Target, the DNA-binding protein Fis from Buchnera aphidicola subsp. Schizaphis graminum: MSEESMDTGFLVINTKDKQDKTVKKPLRILIKKSLENYFLHLDKSQCVSNLYQLVLSELEQPLLDIIMQHTRGNQTRAASIMGINRSTLRKKLKRYGMN

Starting nanobody: EVQLVESGGGLVQPGGSLRLSCAASGFDDFLYSTIHWVRRAPGKGEELVARIDLLRNSTYYADSVKGRFTISADISKNTAYLQMNSLRVEDTAVYYCARGPIGGNLRYRSKPEYHWGQGTLVTVSS

In silico complex, binder last:
């Protein structure tokens, strides 16, 4: 497709394009743009550390929140849906205070 | 086992400064913490003084201390700090540090992920 991605991944609704139309973009594109802006506006004196953990937390926290709502707190079913083992899920839930 | 130990309290004159430390041990994920400084003055309830989300570097200060107190942390030392400047008599209290998960809120203080120190006394008196 010439103008927009035909990708069926995680689509995020953007509010506007050049023609004031609602545009859907893959989440990975919006994450990349956010990171580009982050580095563009970074103070020269700032030391960047823990970026991997910072970016990952922006995904993990809402994912865990929604999956736990969807499964009504059933950790076994939540772990299955996420494709991770239950002990890993528990560790992540404790990290964000959702246990 | 997780432990939090506060230090740096003492007697200081009005207008003086103190730096409180909150040393954490037993954590394998201290970076994923929200650190709170809470104080309890004699005969008063507790007051949230300052909070820092260590991963996101997001801070909160009570209006009563804004501009005078600074919360910070050294992740490599598993230690959080409260720099208290321009101290006033009404800042006299026992200061506690508390650790919760990312985005933690003290209303959930009874949850197992929340840990509390023993407190350190700060007395501001001429």
């Amino acid at each position: 497709m010439s103008e927009e991605s035909m990708d069926t991944g995680f689509l995020v609704i953007n509010t506007k394009d050049k023609q004031d139309k609602t545009v859907k973009k893959p989440l990975r594109i919006l994450i990349k743009k956010s990171l580009e802006n982050y580095f563009l506006h970074l103070d020269k004196s700032q030391c960047v550390s823990n970026l991997y953990q910072l970016v990952l937390s922006e995904l993990e926290q809402p994912l865990l929140d929604i999956i736990m709502q969807h499964t009504r707190g059933n950790q076994t079913r939540a772990a299955s849906i996420m494709g991770i083992n239950r002990s890993t899920l528990r560790k992540k839930l404790k990290r964000y205070g959702m246990n | 086992e997780v432990q939090l130990v506060e230090s740096g309290g003492g007697l200081v004159q009005p207008g003086g400064s103190l730096r409180l430390s909150c040393a954490a041990s037993g954590f394998d994920d201290f970076l994923y913490s929200t650190i709170h400084w809470v104080r309890r003055a004699p005969g008063k309830g507790e007051e949230l003084v300052a909070r820092i989300d260590l991963l996101r570097n997001s801070t909160y200060y009570a209006d009563s201390v804004k501009g005078r107190f600074t919360i910070s942390a050294d992740i490599s030392k598993n230690t959080a700090y409260l720099q208290m400047n321009s101290l006033r008599v009404e800042d006299t209290a026992v200061y506690y540090c508390a650790r919760g998960p990312i985005g933690g809120n003290l209303r959930y203080r009874s949850k197992p992920e929340y840990h509390w120190g023993q407190g350190t006394l700060v007395t501001v008196s001429s």

The site comprised a helical stretch of Fis from Q53 to Q61, the nearby loop residue N50, and the C-terminal region from K94 to N99. The binder's CDR2 lay against the helix, CDR3 met the C-terminal region, and CDR1 spanned both. Numbering is sequential along each chain and follows no antibody scheme. All structures and binding effects came from computation, not measurement.

## Y32L and R56S

Binder Y32 rested against target Q53 and R95, while binder R56 formed a salt bridge with E58 and hydrogen bonds to S57 and Q61. Replacing them with leucine and serine was computed to be strongly unfavorable. The mutant could not be placed reliably on Fis. The smaller side chains probably gave up aromatic packing and charge pairing, although their effects could not be separated.

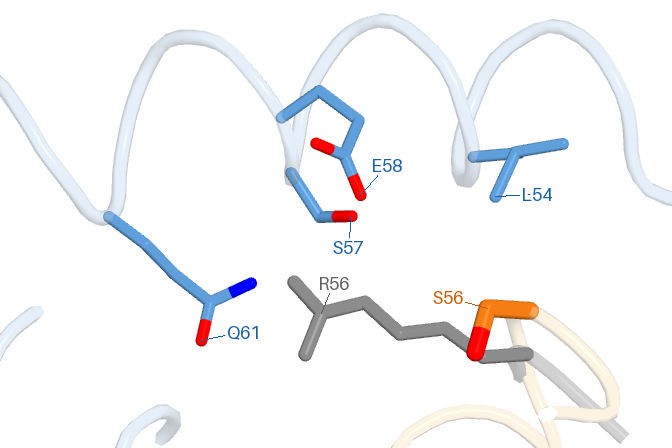
R56S near target S57, E58 and Q61, with the old side chain gray, the new one orange and target residues blue. Throughout, dashed lines are the polar contacts of just the one model drawn; some don't hold up in repeat predictions, and the text doesn't count them.

## L55I, I102P and E113K

Binder L55 touched target Q53 and L54, I102 touched Y96, and E113 contacted K94 and hydrogen-bonded to N99. Together, the replacements were computed to be slightly favorable, and this mutant became the baseline.

In a shifted pose, the backbones of binder I55, P102 and K113 hydrogen-bonded to target N50, Q61 and G97, respectively, and that of G26 to K94. These gains may have narrowly outweighed the loss of R56's hydrogen bonds to target S57 and Q61.

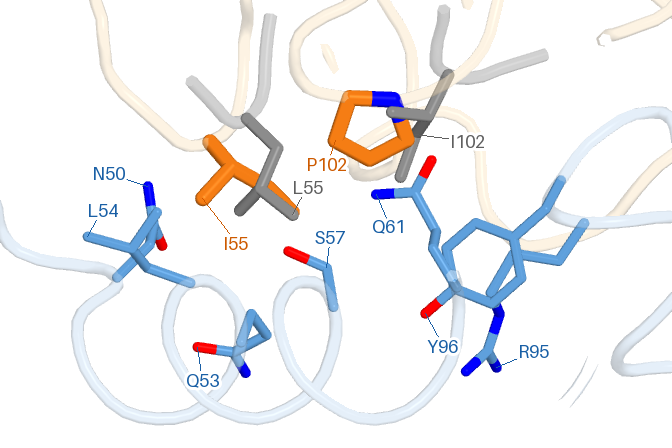
L55I and I102P among target N50, Q53, L54, Q61 and Y96.

## I55L

Binder I55 lay against target Q53 and L54, its backbone bonded to N50. Restoring leucine was computed to be unfavorable, so isoleucine stayed. The local packing survived, but the bond disappeared, as did binder L31's contacts with target N50 and Q53. In this background, β-branched isoleucine may have positioned the loops better.

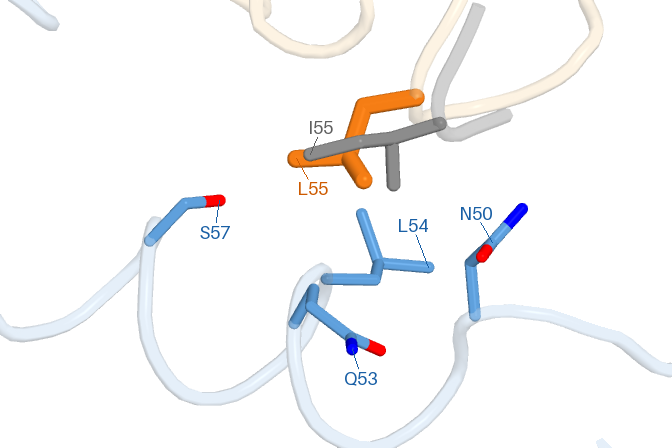
I55L beside target N50, Q53 and L54.

## L106G

Binder L106, in CDR3, had no stable contact with Fis. Glycine was computed to be slightly favorable and was carried forward. It also lacked a steady partner, but binder Y108 now settled against target Q61, P62 and D65, perhaps because the loop could bend more freely.

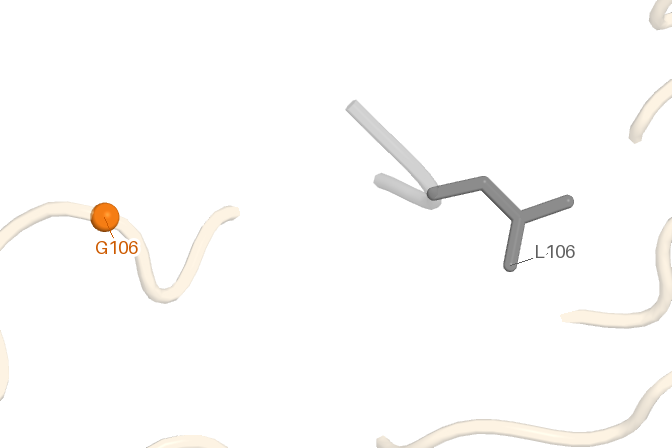
L106G, with the old binder superimposed on the new pose and no target residue close enough to draw.

## R56Y

Binder R56 leaned on target L54 and paired with the carboxylate of E58. Tyrosine here was computed to be strongly unfavorable and was dropped. Y56 touched both residues and hydrogen-bonded to E58, but a neutral phenol cannot form a salt bridge, which probably contributed to the penalty. Target R95 also switched its salt bridge from binder D29 to D28.

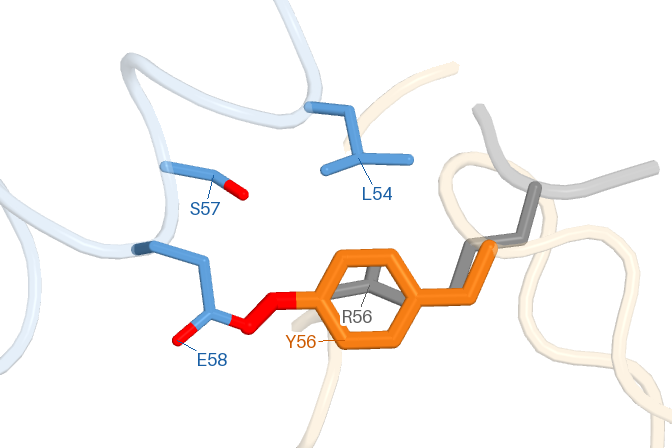
R56Y next to target L54, S57 and E58.

## I55L and G104S

Binder I55 contacted target N50, Q53 and L54, whereas G104 in CDR3 had no steady partner. This mutant was computed to be unfavorable, leaving the baseline unchanged. L55 again lacked the backbone bond to target N50, and S104 only grazed Q61. Since I55L alone had fared similarly, serine need not have added any cost.

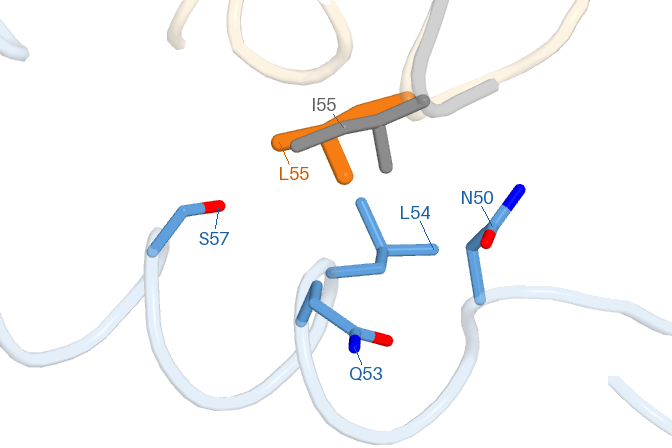
I55L with target N50, Q53, L54 and S57.

## R107G

Binder R107 made no lasting contact with Fis. Its replacement by glycine was computed to be neutral and was not retained. G107 likewise stayed clear of the target, suggesting that the arginine contributed little in this pose.

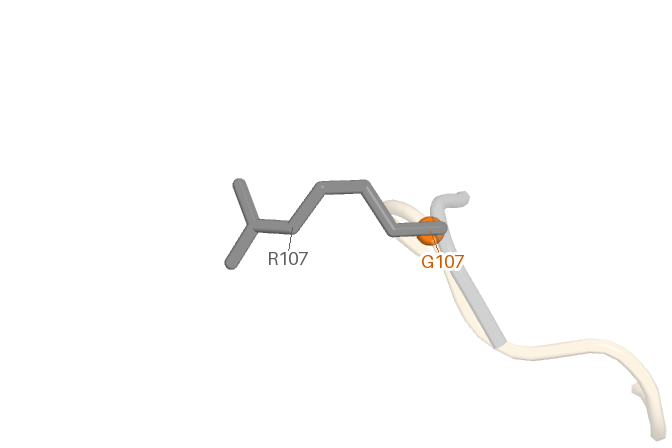
R107G, with no target residue near enough to be shown.

## I55L and R56Y

In CDR2, I55 supplied the backbone bond to target N50 and R56 the salt bridge to E58. Changing both was computed to be unfavorable, and the baseline stood. The pose moved and both interactions were lost. Y56 hydrogen-bonded to target E58 and Q61, and binder R107 took over the pairing with E58, which may explain why the penalty was milder than for R56Y alone.

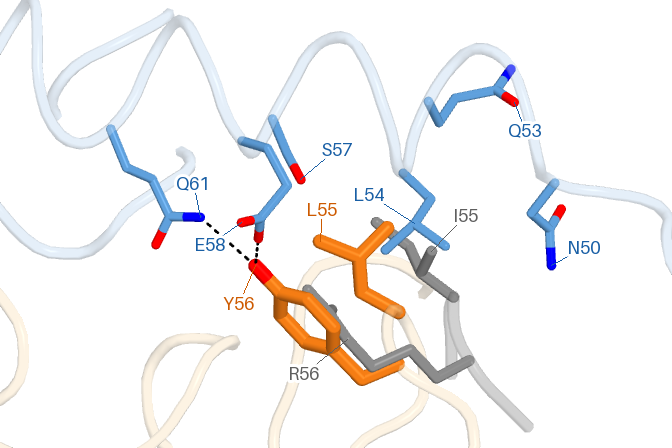
I55L and R56Y facing target N50, L54, E58 and Q61.

## Y108T

The ring of binder Y108 covered target Q61, P62 and D65. Threonine was computed to make little difference, and tyrosine was kept. T108 still reached Q61 and D65. New backbone bonds from binder N105 and G106 to target E58 may have offset the loss of the P62 contact and of P102's bond to Q61.

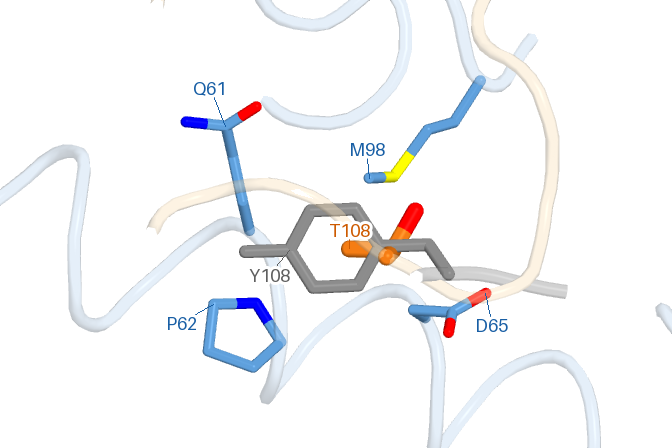
Y108T near target Q61, P62 and D65.

## I55L, R56Y and G106L

Binder I55 and R56 engaged target N50, Q53, L54 and E58, while G106 had no regular contact. The combination was computed to be neutral and was not adopted.

The binder shifted, with L55 keeping the backbone bond to target N50, Y56 bonding to E58 and Q61, and L106 resting on P62. Because the same CDR2 pair had been unfavorable without G106L, leucine at 106 apparently compensated, possibly through its added nonpolar contact.

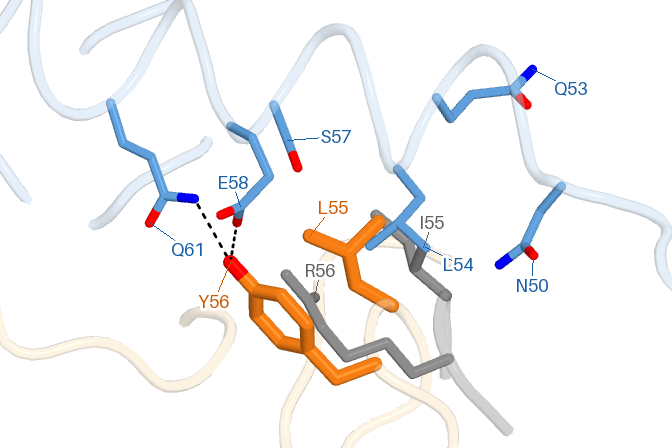
I55L and R56Y alongside target N50, L54, E58 and Q61.

## R56Y and R107G

Of these binder arginines, R56 contacted target L54 and E58, and R107 had no steady partner. Replacing both was computed to be unfavorable, so both remained. Y56 hydrogen-bonded to target S57 and E58, which seemingly did not make up for the missing charge. Target R95 again moved from binder D29 to D28.

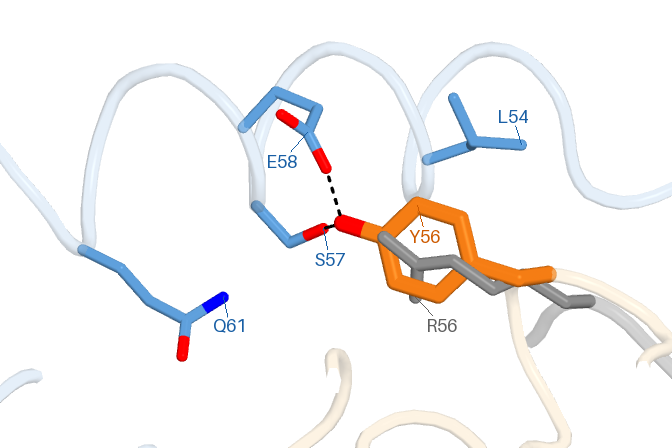
R56Y among target L54, S57, E58 and Q61.

## I55L and P102I

Binder I55 held the backbone bond to target N50, while P102 touched Y96 and bonded through its backbone to Q61. Returning both to their starting residues was computed to be favorable, giving a new baseline.

The pose changed. L55 lost the N50 bond but stayed against target Q53 and L54, and I102 stayed against Y96. Target Q61 now hydrogen-bonded to binder R56 and the G103 backbone, and binder P101 regained target G97. As I55L alone had been unfavorable, the benefit pointed to P102I or the pairing, perhaps because removing proline let CDR3 reseat.

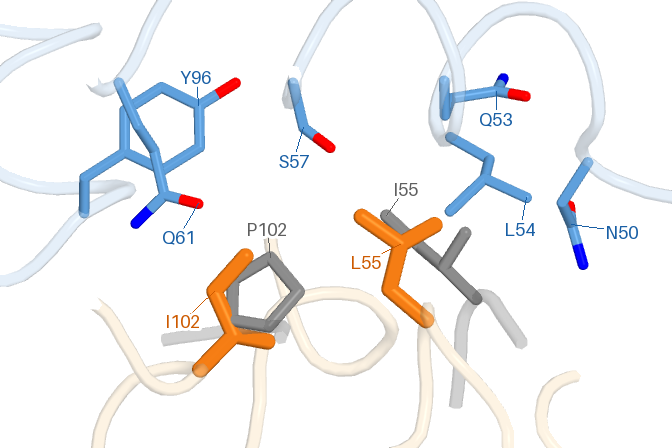
I55L and P102I with target N50, Q53, L54, Q61 and Y96.

## G103T

Binder G103 hydrogen-bonded to target Q61 through its backbone. Threonine was computed to be neither favorable nor unfavorable, and glycine stayed. T103 made the same bond, as might be expected of an interaction that uses only main-chain atoms on the binder's side.

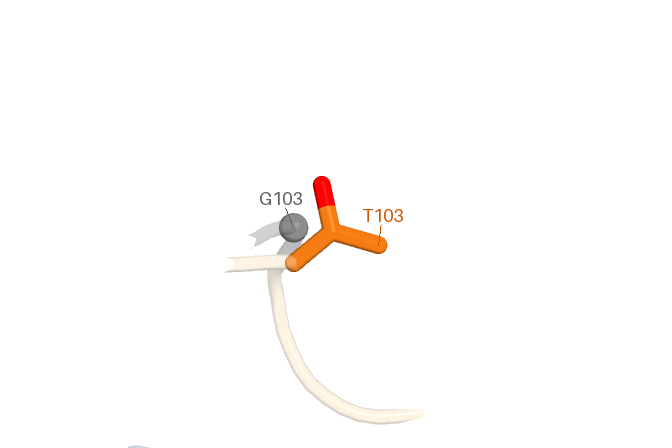
G103T, with no target residue within drawing distance.

## I102Y and R107L

Binder I102 sat against target Y96, and R107 by now touched Q69 and made a backbone bond to D65. The double replacement was computed to be unfavorable and was discarded.

In the altered pose, Y102 left Y96 for target G97 and the K94 backbone, while L107 lay against Q61, D65 and M98. Binder D29 lost its salt bridge to target R95, and R56 its bond to Q61. The larger ring may have fitted poorly beside Y96, but neither replacement was tested alone.

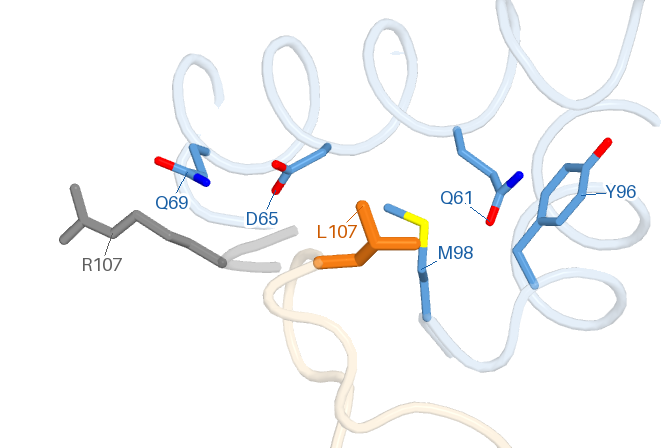
R107L near target Q61, D65, Q69 and M98.

## L54I, G106L and Y114L

The binder's own L54 and Y114 had no stable contacts, and G106 only brushed target D65. The net effect was computed to be neutral, and the baseline was retained. L106 nestled against target Q61, P62 and D65, its backbone bonding to Q61. That gain may have been canceled as binder Y32 left target Y96 and R107 left D65 and Q69.

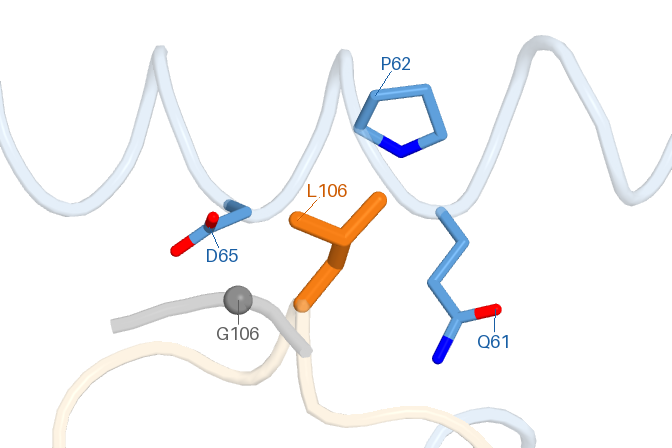
G106L beside target Q61, P62 and D65.

## Final design and target preferences

The best design came from the I55L and P102I mutant: EVQLVESGGGLVQPGGSLRLSCAASGFDDFLYSTIHWVRRAPGKGEELVARIDLLRNSTYYADSVKGRFTISADISKNTAYLQMNSLRVEDTAVYYCARGPIGGNGRYRSKPKYHWGQGTLVTVSS

It differed from the start only by L106G and E113K, yet was computed to be much more favorable, with moderate confidence in its interface. E113K was never tested alone, and neither position was among the final contacts, so their influence may have been indirect.

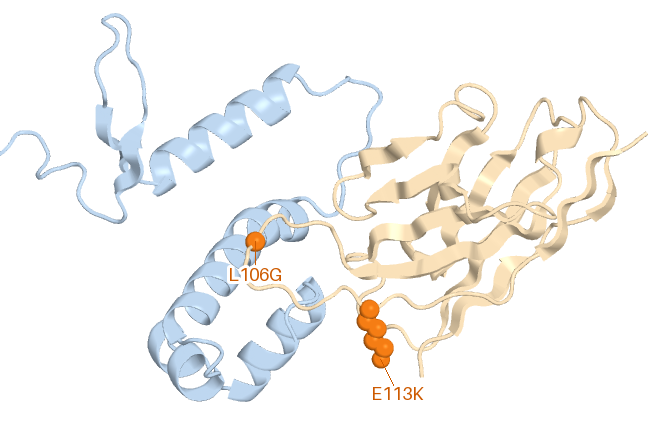
The final complex, with Fis pale blue, the binder pale orange and side chains that differ from the start as orange spheres.

Along the target helix, the predictions favored a positive arginine at binder position 56 for E58 and Q61, with aliphatic residues at 31 and 55 against N50, Q53 and L54. Near the target's C terminus, the preferred model placed acidic D29 at R95, aromatic Y32 across Q53, R95 and Y96, and aliphatic I102 on Y96. CDR3 added backbone bonds to target Q61 and D65, while binder R109 and S110 bonded to the target's C-terminal backbone.

Binder positions 103 and 108 tolerated threonine, whereas the choices at 55 and 106 depended on context, with L55 faring best alongside I102. The predictions generally argued against removing the charge at 56 or combining L55 with P102, and they disfavored Y32L with R56S and I102Y with R107L. Extra contacts alone did not ensure stronger predicted binding, since they often came at the expense of others.